# Side-chain changes in a minibinder against a putative amidase domain

The starting design is a 69-residue, three-helix minibinder that lies against a mostly loop-built surface of a putative amidase domain-containing protein from Negativicutes. All structures and binding outcomes described here are computed, not measured.

Target: MAIVLNRQKAVEYAQKYWDEESGNYNKLFPHFDGNDCTNFVSQCWNYAGIPRNPNWNVSFVPGATTKSWTIVDDFAEYMTNTSSADTEDGLSIAVMKWDSNEVTIGDIIQFYSESEEHDGWYHSVIISKIDPVYGICYAAHTKHHLQRPLSDVYPNGGVTEVRFICPRYDE

Starting design: QIDFNLPQIREQVRNAIDAIEPKTPEGFAQLEELRAELRLGIAKVSDPEIRQAFEKFLAEVEEMMRLAA

A model of the two together, with the target as the first chain:
């Protein structure tokens, strides 16, 4: 069972639903006020072809949401661990990358900080554009953005490390 | 990382149901998905007050599907 990310669909979803502050988030999914970043990128990837299952799912019913859907480290572990998903080739859905030259739209960025406000991997965002002038730009919830340059926050804006979660198979 | 808040959850479920247009192919598919997710979630709930609240939503979704079929 090949799991393939449609990169354009991921970006289309982000473009439609990025503005959570205006109430313009997808009402058919739970919204976690104040802590919605990983939920948002999970929705983007689900819309783009990554299937929900008992190990990666979100629910309005309390206790039925998986950590892998909403929690930064658990999302990364689920997507990059070869034992997490039932894939045709036994390989992980995604591959962790550390080089910004290997990424493009639809890839997930996770932010690391050693600040008083954040300790560790604390945020998930989705690459929404590779701009000729500003480089990598991302969409996010908590805080809402459509196309914020990564260079605004990394490496000199409070984010001291990034990692990229990139689909193994794309279209 | 998500705090449990039944009144807020009830409001969100109401908003989800109200956003669905049941007599369109897309809306009916959304109802099918919501029904499936409610069923799966209810099966995991041990608190009877919470279960009852979501069983009422499930019954509403099922009735909407019946009327739209």

All three binder helices meet target Phe60, with further contacts to target Leu28 and Pro62. Binder Glu33 and Glu37 form salt bridges with target Arg52. Each design is compared with the template, the best design up to that point. Mutations always refer to the binder.

## 1. p.Ala16Trp

Ala16, in helix 1, rests on target Leu28 and Phe60. Our model estimates that p.Ala16Trp greatly diminishes binding. Tryptophan touches the same pair, but binder Ile20 and Gln30 lose Leu28, suggesting that the bulky ring props the surfaces apart.

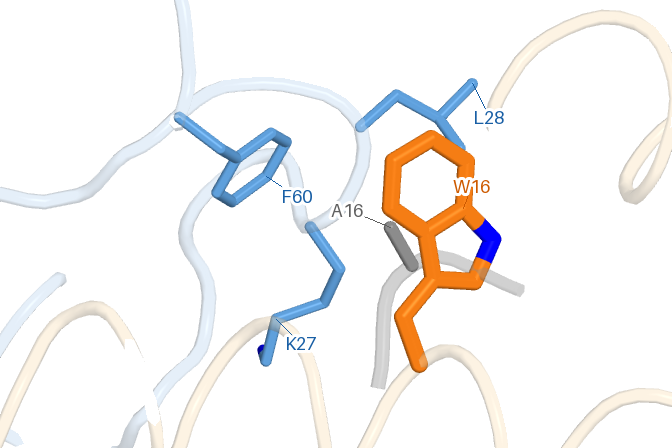
p.Ala16Trp beside target Lys27, Leu28 and Phe60, with the old side chain gray, the new one orange and target residues blue. Dashes in these pictures mark polar contacts in a single prediction; the text goes by what most predictions agree on, which may be fewer bonds.

## 2. p.Leu40Ile

Leu40, in helix 2, has no stable contact with the target. The p.Leu40Ile variant's affinity is estimated to be higher than the template's. Isoleucine only grazes target Asn57, which hardly explains the gain. This design becomes the template.

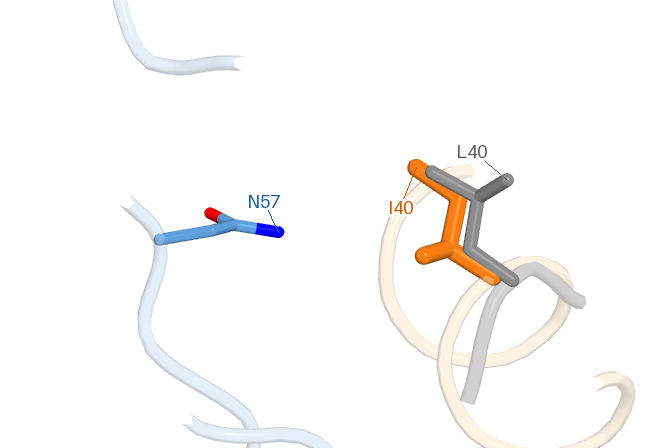
p.Leu40Ile near target Asn57.

## 3. p.Gln12Leu and p.Glu37Tyr

Gln12, in helix 1, contacts target His31 and Phe60 and hydrogen-bonds to the His31 backbone. Glu37, in helix 2, pairs with target Arg52 and hydrogen-bonds to Asn57. On this prediction, the two mutations together would make binding much weaker. The binder shifts, Leu12 retains only Phe60, and Tyr37 offers Arg52 a hydrogen bond instead of a salt bridge. Neither mutation can be blamed alone.

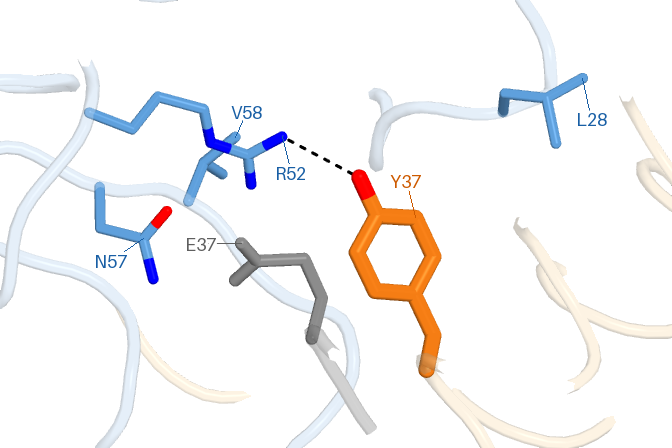
p.Glu37Tyr with target Leu28, Arg52, Asn57 and Val58.

## 4. p.Ile40Ala

Ile40 lightly brushes target Asn57. Our model estimates that p.Ile40Ala diminishes binding. Alanine makes no lasting contact, and binder Glu37 moves from packing against target Arg52 toward Ser59. Isoleucine's branched shape may help position this part of helix 2.

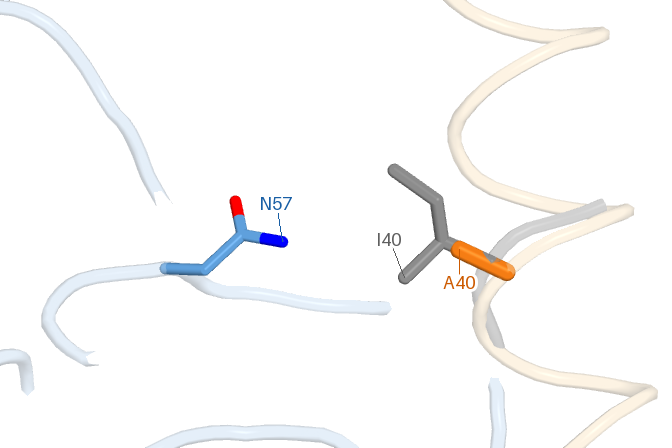
p.Ile40Ala near target Asn57.

## 5. p.Gln12Met

Gln12 still lies against target His31 and Phe60, bonding to the His31 backbone. The p.Gln12Met variant's affinity is estimated to be far higher than the template's. Methionine gives up that bond and packs on target Pro30 and Phe60, where a flexible, nonpolar chain plausibly fits better. The binder also shifts: its Ile2 reaches target Thr65, its Asp3 bonds to the Gly63 backbone, and its Glu33 loses the Arg52 salt bridge. The mutation joins p.Leu40Ile in the template.

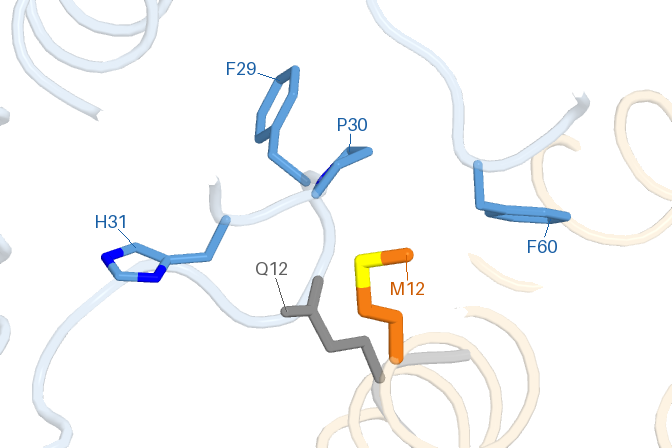
p.Gln12Met with target Phe29, Pro30, His31 and Phe60.

## 6. p.Ile50Lys

Ile50, in helix 3, now makes only glancing contact with target Pro62. On this prediction, p.Ile50Lys would make binding weaker. Lysine touches Pro62 just as lightly, so the contacts leave the loss unexplained.

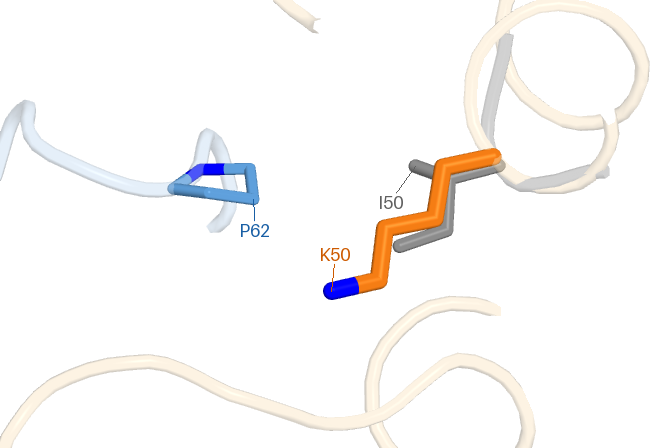
p.Ile50Lys near target Pro62.

## 7. p.Val13Thr

Val13, in helix 1, packs against target Phe60. Our model estimates that p.Val13Thr reduces binding. Threonine scarcely reaches the ring, and binder Leu34, Glu37 and Leu38 lose it too. Although the shape is similar, swapping a methyl for a hydroxyl probably disturbs this nonpolar cluster.

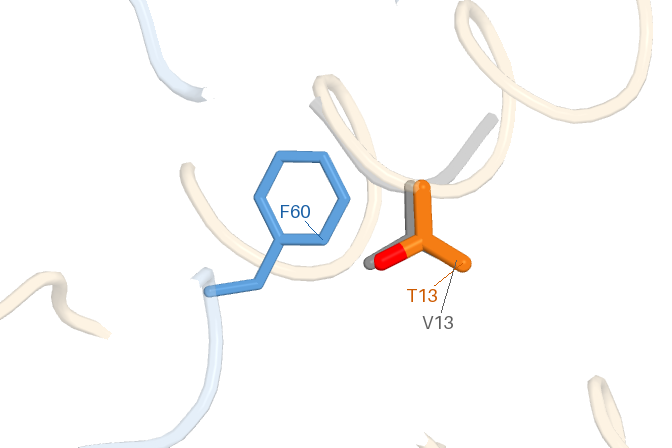
p.Val13Thr beside target Phe60.

## 8. p.Phe54Arg

Phe54, in helix 3, covers target Phe60, Val61 and Pro62. The p.Phe54Arg variant's affinity is estimated to be far below the template's. No reliable bound arrangement emerges, so new contacts cannot be assigned. Burying a charge against this hydrophobic stretch is likely to be costly.

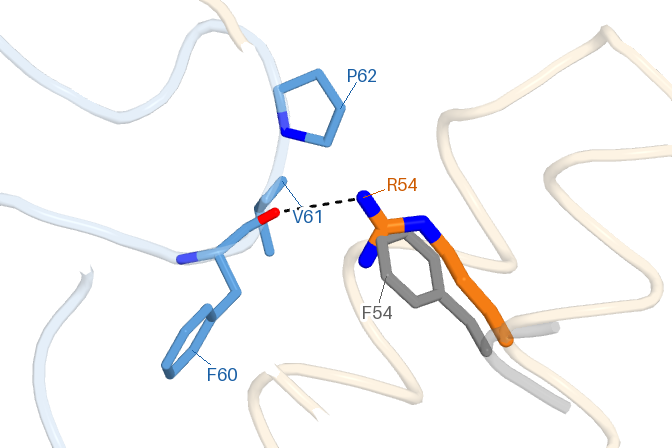
p.Phe54Arg with target Phe60, Val61 and Pro62.

## 9. p.Phe4Tyr and p.Met64Leu

Phe4, in the N-terminal loop, contacts target Pro30, Phe32 and Phe60, while Met64, in helix 3, has no regular target partner. On this prediction, the pair would make binding weaker. Tyr4 adds target Pro62 and a hydrogen bond to the Ser59 backbone, and Leu64 stays off the interface. However, binder Leu38 and Phe54 lose target Phe60, and Ile2 loses target Thr65. These losses may outweigh the new bond, though the mutations' effects cannot be separated.

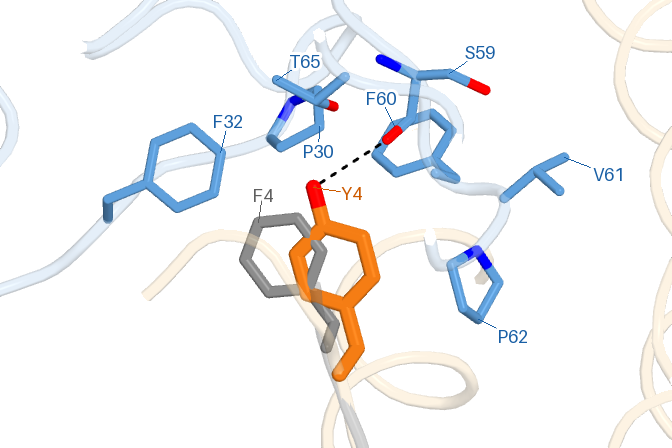
p.Phe4Tyr with target Pro30, Phe32, Ser59, Phe60, Val61, Pro62 and Thr65.

## 10. p.Phe54Tyr

The template's Phe54 sits on target Phe60, Val61 and Pro62. Our model estimates that p.Phe54Tyr sharply diminishes binding. Tyrosine hydrogen-bonds to the Phe60 backbone but loses the packing on this stretch. Accommodating the hydroxyl seems to draw the ring out of its close fit.

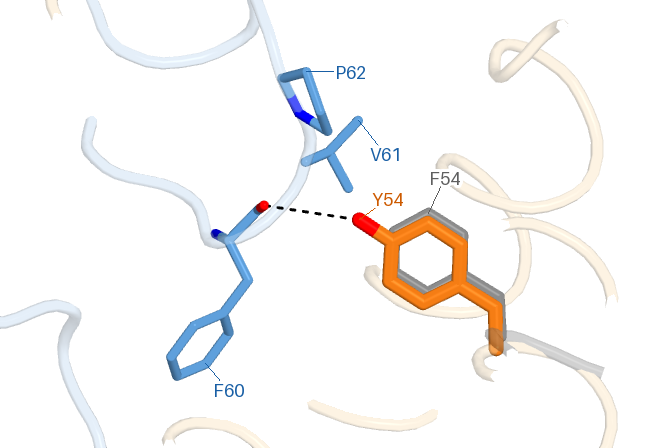
p.Phe54Tyr with target Phe60, Val61 and Pro62.

## 11. p.Glu37Arg

Glu37 now hydrogen-bonds to target Ser59 and leans on Phe60. The p.Glu37Arg variant's affinity is estimated to be much lower than the template's. Arginine keeps Phe60 and bonds to the target Leu28 backbone, but brings a positive charge close to target Arg52. Repulsion and the lost Ser59 bond are likely causes.

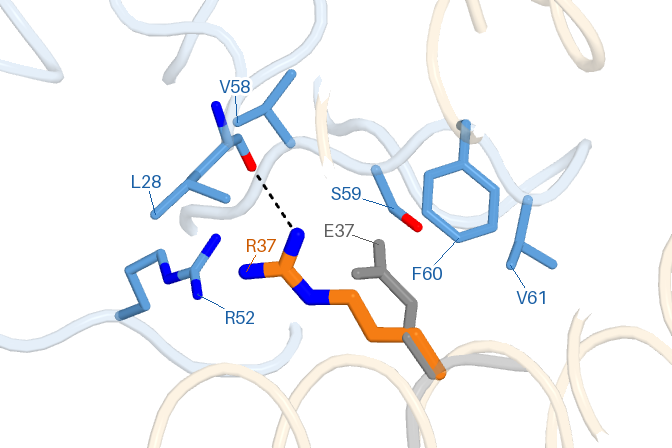
p.Glu37Arg with target Leu28, Arg52, Val58, Ser59, Phe60 and Val61.

## 12. p.Ala16Glu

In this template, Ala16 touches target Leu28. On this prediction, p.Ala16Glu would make binding far weaker. The variant's placement on the target is uncertain. Glutamate presumably brings both excess bulk and a charge into a tight, nonpolar space.

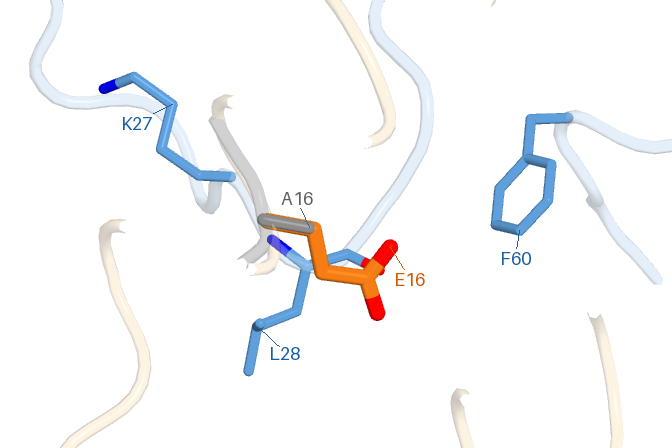
p.Ala16Glu, overlaid on the template's pose, with target Lys27, Leu28 and Phe60.

## 13. p.Ala16Val

Ala16, the contact with target Leu28, is here replaced by a modestly larger, nonpolar residue. Our model estimates that p.Ala16Val greatly reduces binding. Valine keeps Leu28, but binder Ala19 and Ile20 lose target Lys27 and Leu28, respectively. Taken with tryptophan and glutamate, this suggests little room for anything beyond alanine.

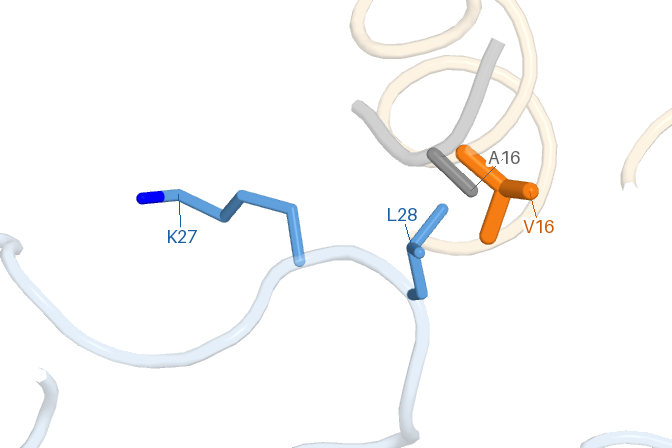
p.Ala16Val beside target Lys27 and Leu28.

## 14. p.Ile2Gln and p.Phe54Gly

Ile2, in the N-terminal loop, contacts target Thr65, and Phe54 spans target Phe60 to Pro62. The double variant's affinity is estimated to be far lower than the template's. Gln2 merely skims target Phe32 and Asp33, Gly54 has no stable contact, and binder Leu34, Glu37 and Leu38 lose Phe60. Removing the ring probably contributes, given the other results at position 54, but its share is not isolated.

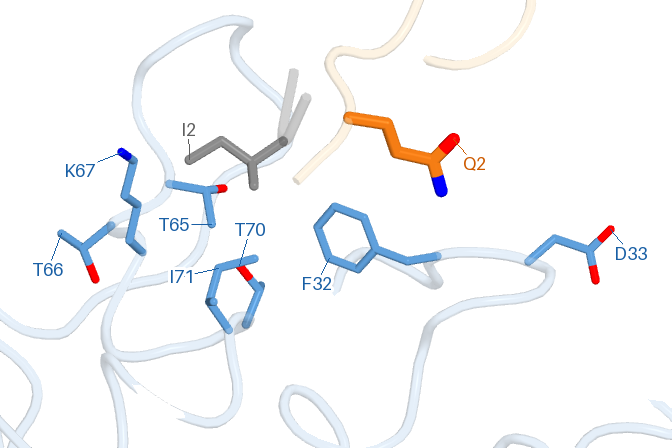
p.Ile2Gln with target Phe32, Asp33, Thr65, Thr66, Lys67, Thr70 and Ile71.

## 15. p.Ile2Phe and p.Phe4Leu

Ile2 rests on target Thr65, and Phe4 on target Pro30, Phe32 and Phe60. On this prediction, the two mutations would make binding stronger. Phe2 spreads across target Phe32, Asn35, Thr70 and Ile71, while Leu4 keeps Pro30 and Phe60. Binder Glu37 gains a bond to the Phe60 backbone, although it, Leu38 and Phe54 stop packing on that residue. The smaller Leu4 may let Phe2 cover a broader patch, but the gain belongs to the pair. Both enter the template.

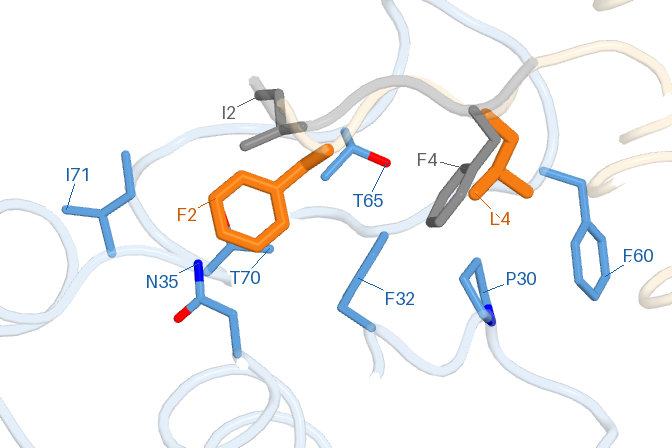
p.Ile2Phe and p.Phe4Leu with target Pro30, Phe32, Asn35, Phe60, Thr65, Thr70 and Ile71.

## 16. p.Glu33Asp

Glu33, in helix 2, is only marginally in contact with target Arg52. Our model estimates that p.Glu33Asp leaves binding about the same. The shorter aspartate makes no consistent contact, suggesting that this one mattered little. The template is unchanged.

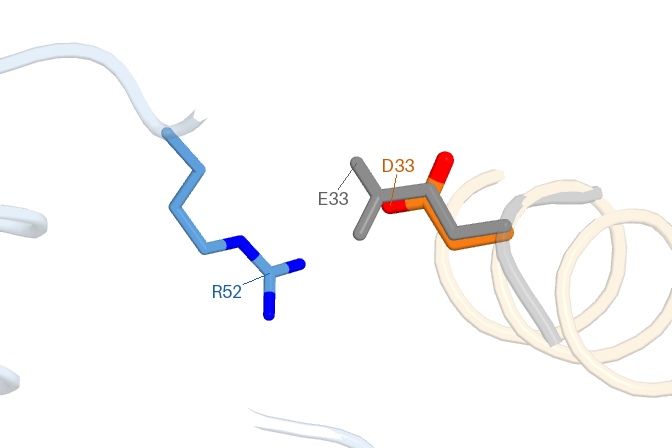
p.Glu33Asp near target Arg52.

## Final design and target preferences

The best is design 15, which carries p.Ile2Phe, p.Phe4Leu, p.Gln12Met and p.Leu40Ile. It is predicted to bind far more strongly than the starting design, with a confidently modelled interface.

Final design: QFDLNLPQIREMVRNAIDAIEPKTPEGFAQLEELRAELRIGIAKVSDPEIRQAFEKFLAEVEEMMRLAA

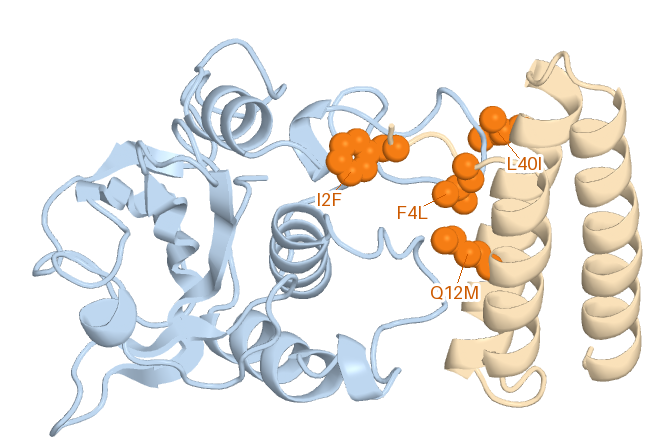
The final complex, with the target pale blue, the binder pale orange and side chains that differ from the start as orange spheres.

The predictions favor close, nonpolar packing around target Phe60, supplied by binder Leu4, Met12, Val13 and Leu34. They favor alanine at binder position 16 against target Leu28, and phenylalanine at 54 against target Val61 and Pro62. Phe2, paired with Leu4, extends the interface over target Phe32 and Ile71. Glutamate suits binder position 37, where it bonds to target Ser59 and the Phe60 backbone. Isoleucine is preferred at 40 and 50 for less evident reasons, while 33 accepts either acidic residue.

The predictions disfavor added bulk at binder position 16, polar groups at 13 or 54, and a positive charge at 37, near target Arg52. A new hydrogen bond does not appear to repay lost hydrophobic packing at this site.